Mutational analysis of a minibinder against ribosome hibernation promoting factor

The binder covers a surface of ribosome hibernation promoting factor from Chloroflexota made up of the start of a helix, the loop leading into it, and a neighbouring stretch of strand and loop. All structures here are predicted, and every outcome comes from scoring those modelled interfaces rather than from measurement.

Target sequence: MEVSISARNMEVTPRLREYVESKVGKLDRYLSSIDDARVDLRVEQTRSAEHRQVAQLTVRSGGTILRAEVRTGDMFASIDAVLDKTYRQIERFKGKRRDRRQAAGEERPAEEPEDEAMGEIVRVKRFEVRPMSPAEAVEQMELLGHLFFVFVNSEEGAVNVVYKRHDGNYGLLAPEYA

Starting binder, 73 residues: SEYARIDELAAQGRNEEAAAIVRSMLAREDSPYVRAELEYMLQKIENPDLTPAQKKKLGLEYQERVQEIQAQQ

In the starting model, binder residues Tyr3, Val34, Glu37 and Met41 gather around target Thr13, Pro14 and Arg15, where the loop becomes a helix. On either side, binder Ser1 hydrogen-bonds to target Glu18 and binder Tyr33 rests against target Glu11. From helix 4 of the binder, Lys56, Gln63 and Gln70 make polar contacts with target Glu50, Gln53 and Asn9, respectively. Each candidate is made from the running best, initially this design, and compared with it.

1. Q70E scores below the running best. Binder Gln70 hydrogen-bonds to the backbone of target Asn9, whereas Glu70 makes no lasting contact and the binder sits differently. Glutamate lacks the amide hydrogens of glutamine, so the loss of a hydrogen-bond donor may be responsible.

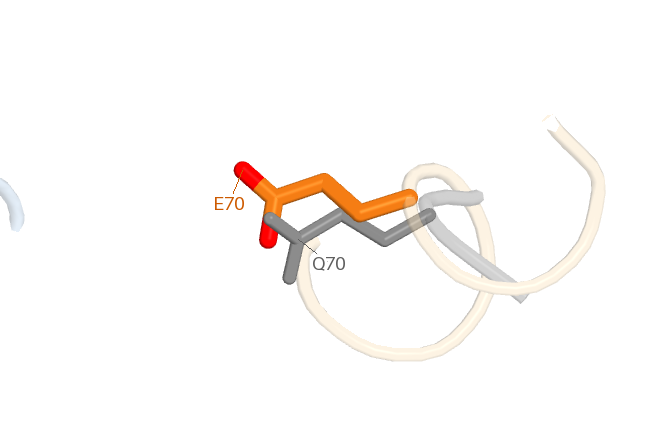
Q70E with the old binder laid onto the new pose, the old side chain in gray and the new in orange; target residues, blue in other close-ups, are too distant to be drawn. Dashes in these pictures mark polar contacts in a single prediction; the description keeps to bonds found in a majority of the models.

2. Y33H/E37D, a pair in helix 3, scores far below the running best. Before the change, binder Tyr33 touches target Glu11, and binder Glu37 hydrogen-bonds to target Thr13 while lying against Thr13 and Arg15. Afterwards the binder cannot be placed reliably. The shorter aspartate may fail to reach Thr13, but the effects of the two mutations cannot be separated.

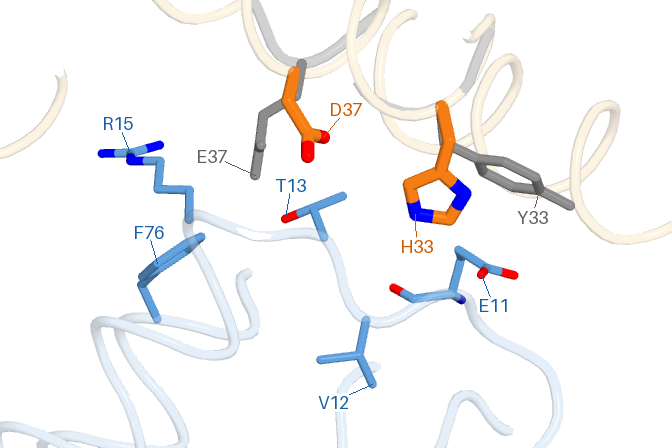
Y33H/E37D laid onto the earlier pose, with target Glu11, Val12, Thr13, Arg15 and Phe76.

3. E37A is predicted to be very harmful. Alanine removes both the carboxylate that bonds to target Thr13 and most of the side chain that lies along Arg15, and no dependable binding mode remains. An acid plausibly suits this spot because it faces a hydroxyl, an arginine and the partially positive amino end of a helix.

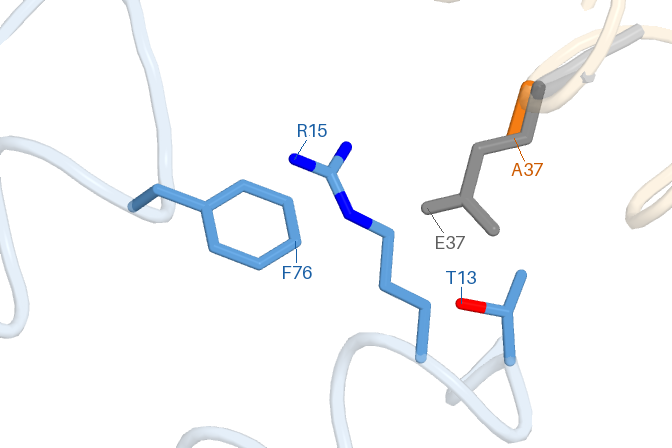
E37A laid onto the earlier pose, with target Thr13, Arg15 and Phe76.

4. With Y3W, the candidate scores far below the running best. Tyr3, in binder helix 1, lays its ring against target Pro14 and Arg15, and with tryptophan the placement of the binder becomes uncertain. Aromatic character alone seems insufficient, perhaps because the double ring is too bulky for this site.

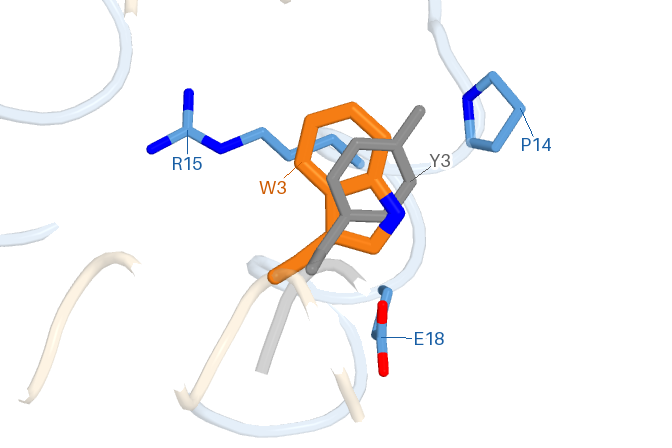
Y3W beside target Pro14, Arg15 and Glu18.

5. Q67E, in helix 4, is predicted to be harmful. Binder Gln67 only grazes target Val43 and Gln45, while Glu67 has no stable partner and the binder shifts. So faint a contact explains little, though an added negative charge may be unwelcome on a target surface that already carries several glutamates.

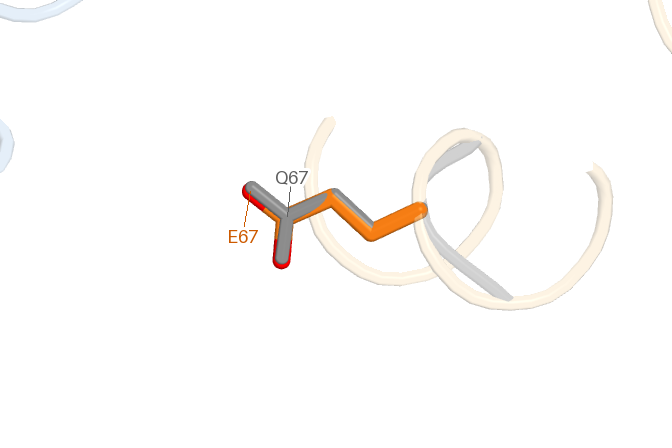
Q67E with the old binder laid onto the new pose and no target residue near enough to draw.

6. The pair A10V/Y33P scores below the running best. Binder position 10 makes no consistent target contact as either residue, and Pro33 touches target Glu11 as the tyrosine does. The binder shifts, however, and its Gln70 loses the hydrogen bond to the target Asn9 backbone. That loss may contribute, but this candidate does not show which mutation causes it.

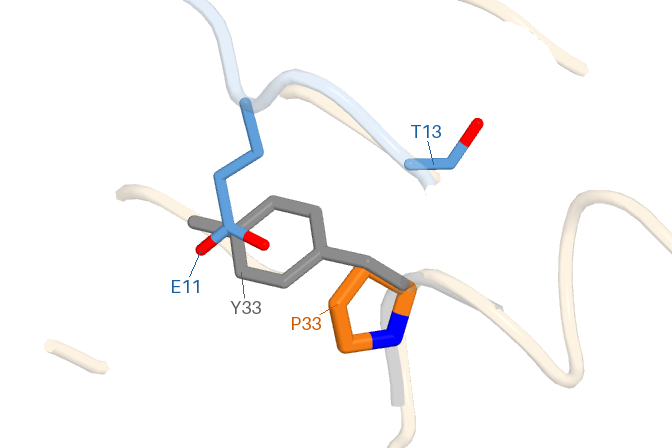
Y33P beside target Glu11 and Thr13.

7. Y3P is predicted to be strongly harmful. The aromatic ring that covers target Pro14 and Arg15 is gone, and the model gives no trustworthy arrangement of the complex. Proline folds back onto its own backbone, so it probably cannot span the gap, and it may also alter the start of helix 1.

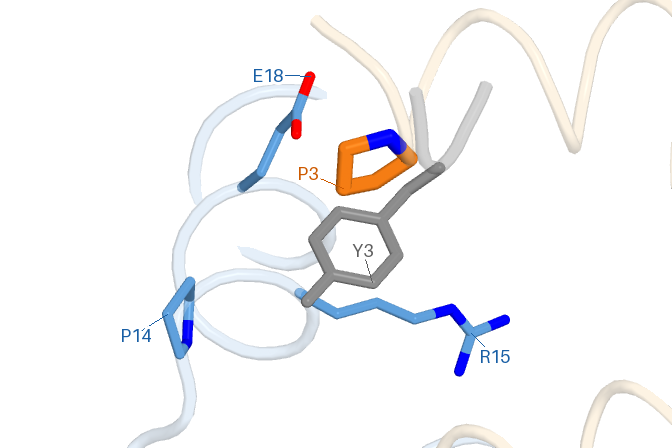
Y3P beside target Pro14, Arg15 and Glu18.

8. Y3D scores far below the running best. Although aspartate could in principle pair with target Arg15, the binder finds no well-defined position. A short, charged group is probably a poor substitute for a ring against target Pro14, and nearby target Glu18 may repel it.

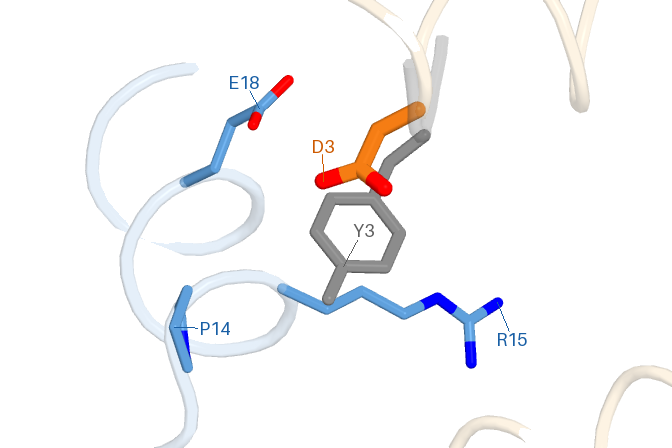
Y3D laid onto the earlier pose, with target Pro14, Arg15 and Glu18.

9. The Y3L candidate scores far below the running best. Leucine offers target Pro14 and Arg15 a nonpolar surface in place of the tyrosine, yet the docking is unreliable. Taken with the other replacements at binder position 3, this suggests that the site needs a flat ring of a particular size as well as hydrophobicity.

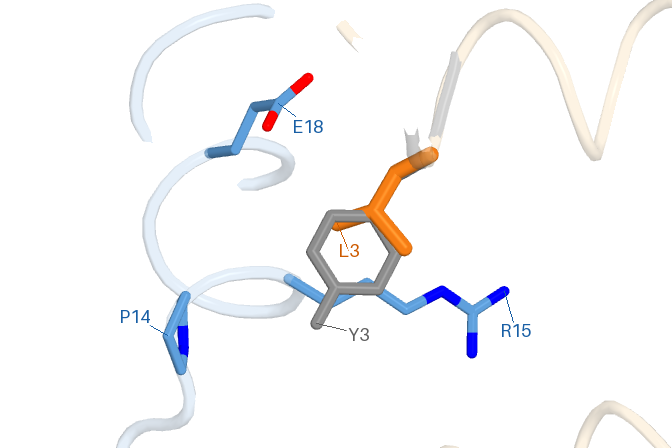
Y3L laid onto the earlier pose, with target Pro14, Arg15 and Glu18.

10. Y3F/Q63N scores above the starting design and becomes the running best. Binder Phe3 keeps the contacts with target Pro14 and Arg15 and adds one with Glu18, so the tyrosine hydroxyl appears dispensable. In helix 4, the hydrogen bond from binder Gln63 to target Gln53 gives way to one from the shorter Asn63 to the backbone of target Gly73. Binder Leu60 also settles against target Ala49. Either mutation, or both, could account for the gain.

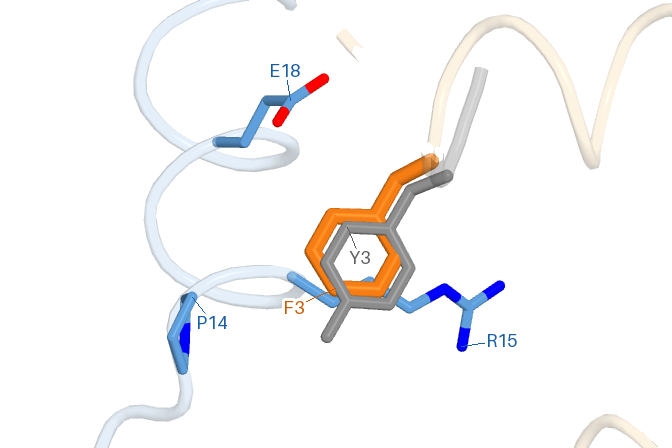
Y3F beside target Pro14, Arg15 and Glu18.

11. E37K is predicted to be very harmful. The acid that accepts a hydrogen bond from target Thr13 becomes a longer, positive side chain, and the binder no longer docks convincingly. Repulsion from target Arg15 is plausible, although the alanine result shows that losing the glutamate is damaging even without a charge reversal.

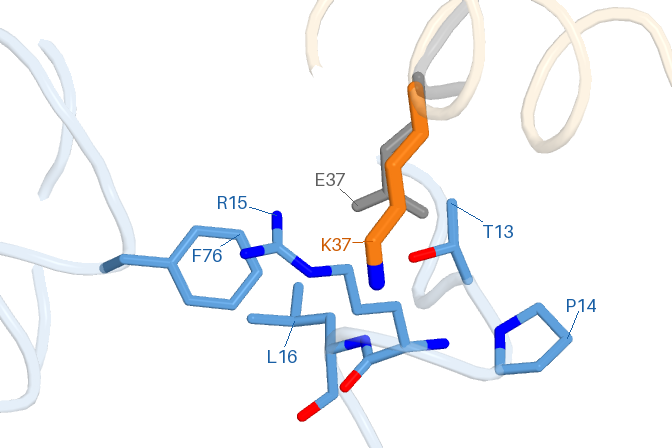
E37K laid onto the earlier pose, with target Thr13, Pro14, Arg15, Leu16 and Phe76.

12. With K56Y, the design scores far below the running best. Lys56 in binder helix 4 lies against Glu50 in a target loop and forms a salt bridge with it, whereas the tyrosine variant has no reliable placement. A rigid, neutral ring cannot supply that charge pair, which likely anchors this end of the helix.

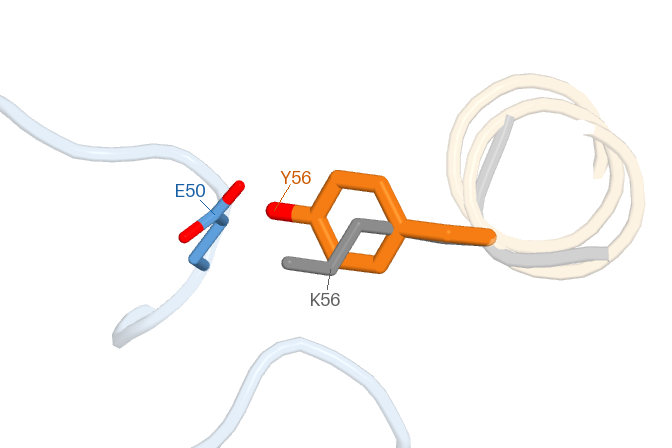
K56Y laid onto the earlier pose, with target Glu50.

13. Q70F is predicted to be helpful and is carried forward. Binder Phe70 gives up the hydrogen bond to the target Asn9 backbone and instead nestles against Asn9 and Met10. Binder Gln67 now bonds to that backbone and touches target Val43, and binder Asn63 gains contact with target Gln53, while binder Phe3 loses target Glu18. The ring seems to add nonpolar contact while a neighbour takes over the polar role, compensation that is not seen with Glu70.

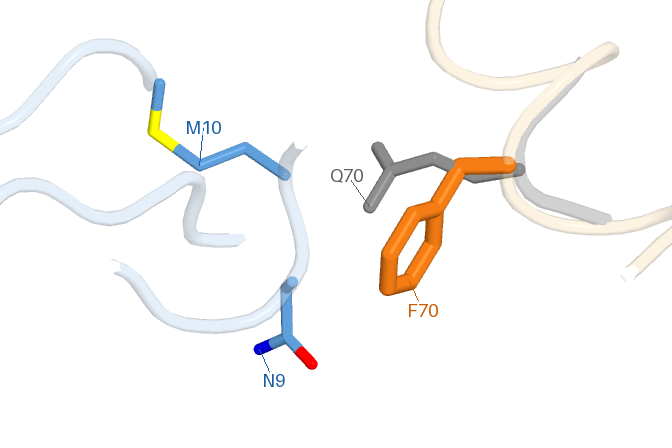
Q70F with the old binder laid onto the new pose, beside target Asn9 and Met10.

14. D7Q scores far below the running best. In that design, Asp7 of binder helix 1 forms a salt bridge with target Arg15, but neutral Gln7 holds no persistent contact. Binder Glu37 picks up a salt bridge to the same arginine without making up the loss, which suggests that the charge at position 7 matters in its own right.

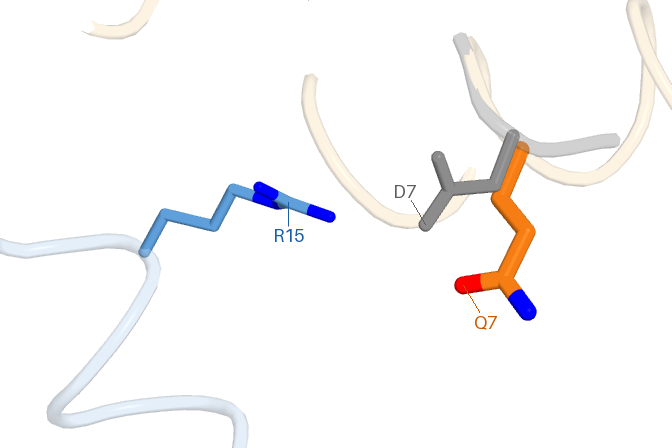
D7Q beside target Arg15.

15. The mutation E37H is predicted to be strongly harmful. Binder Glu37 engages target Thr13 and Arg15, and with histidine the model cannot settle on a complex. Histidine can form hydrogen bonds but has a different shape and no negative charge. Alanine, lysine and histidine thus all point to a need for the acid.

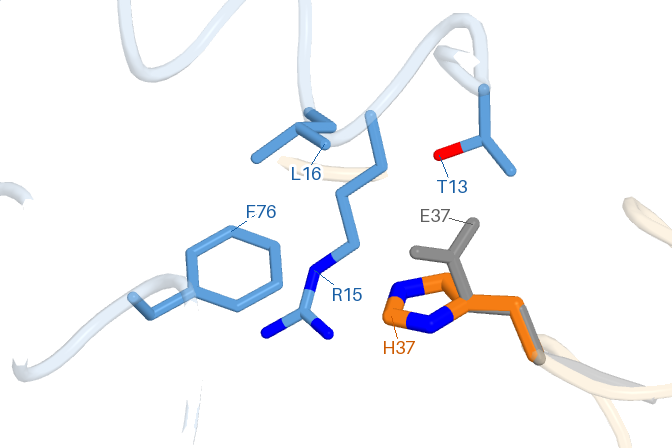
E37H laid onto the earlier pose, with target Thr13, Arg15, Leu16 and Phe76.

16. F3Y/Y33L scores far below the running best. Binder Tyr3 retains target Pro14 and Arg15 and adds Glu18, and binder Leu33 retains target Glu11. The only contact lost is between binder Asn63 and target Gln53. These small changes do not explain so large a drop, and neither mutation can be singled out.

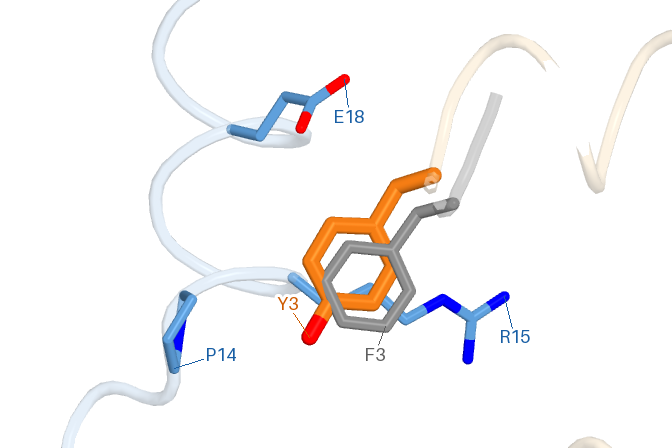
F3Y beside target Pro14, Arg15 and Glu18.

17. Y33P scores above the running best and replaces it. Binder Pro33 preserves the contact with target Glu11, and binder Phe3 regains target Glu18. Proline is often favorable at the beginning of a helix and may steady helix 3 here. The lower score of candidate 6 could therefore reflect A10V or the earlier residues at positions 3, 63 and 70.

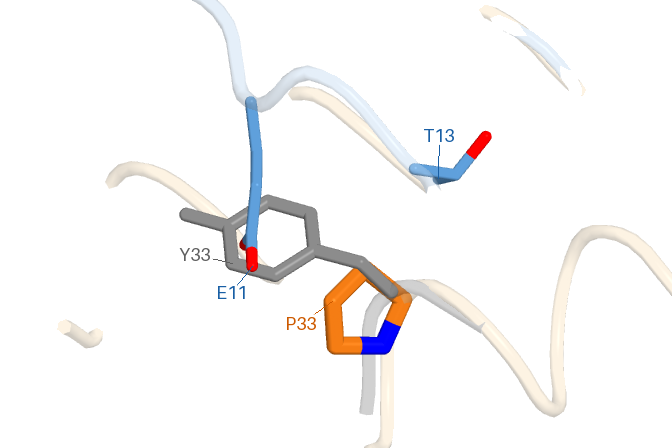
Y33P with target Glu11 and Thr13.

18. S1R is predicted to be harmful and is not kept. At the binder's amino terminus, Ser1 hydrogen-bonds to target Glu18. Arg1 bonds to it through the backbone, as binder Ala4 now does too, but no salt bridge appears. The contacts do not readily explain the decline, though a small hydroxyl may fit here better than a long, flexible side chain.

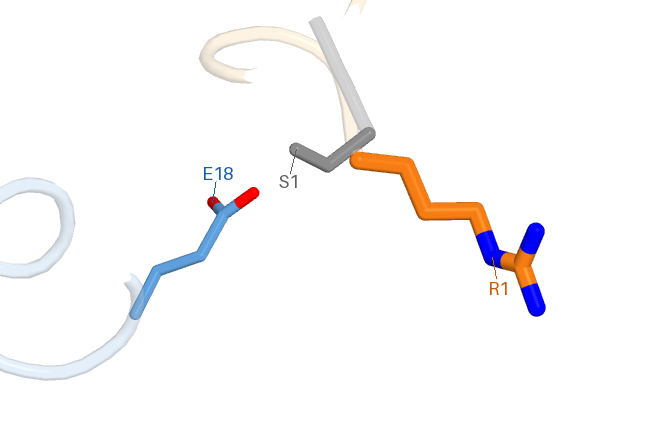
S1R beside target Glu18.

The best design overall is candidate 17, which carries Y3F/Y33P/Q63N/Q70F. It scores far above the starting design, and its interface is predicted with confidence.

Final binder: SEFARIDELAAQGRNEEAAAIVRSMLAREDSPPVRAELEYMLQKIENPDLTPAQKKKLGLEYNERVQEIFAQQ

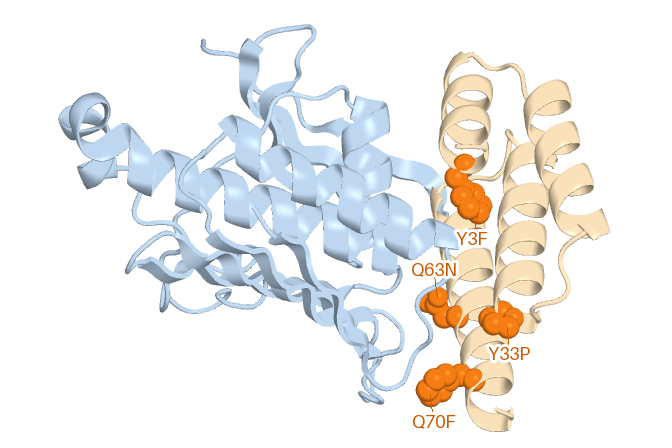
The whole final complex, with the target in pale blue, the binder in pale orange and the side chains changed by Y3F/Y33P/Q63N/Q70F as orange spheres.

The predictions favor a binder that surrounds target Thr13, Pro14 and Arg15 with a ring and acidic side chains. On the binder, this means a single six-membered aromatic ring at position 3 (phenylalanine in the best design) and glutamate at 37. Aspartate at 7 is also favored, although its salt bridge is not among the final model's contacts. Binder Val34 and Met41 add nonpolar contact but are untested. At the edges of this patch, proline suits binder position 33 in the final sequence, and serine is preferred to arginine at position 1.

Along binder helix 4, the predictions favor Lys56 opposite target Glu50, neutral amides at 63 and 67 that bond to the target backbone, and Phe70 against target Asn9 and Met10. They disfavor glutamate at 67 or 70. The largest predicted penalties from single mutations come from removing the charged side chains at binder positions 7, 37 or 56, or from putting a larger or non-aromatic residue at position 3.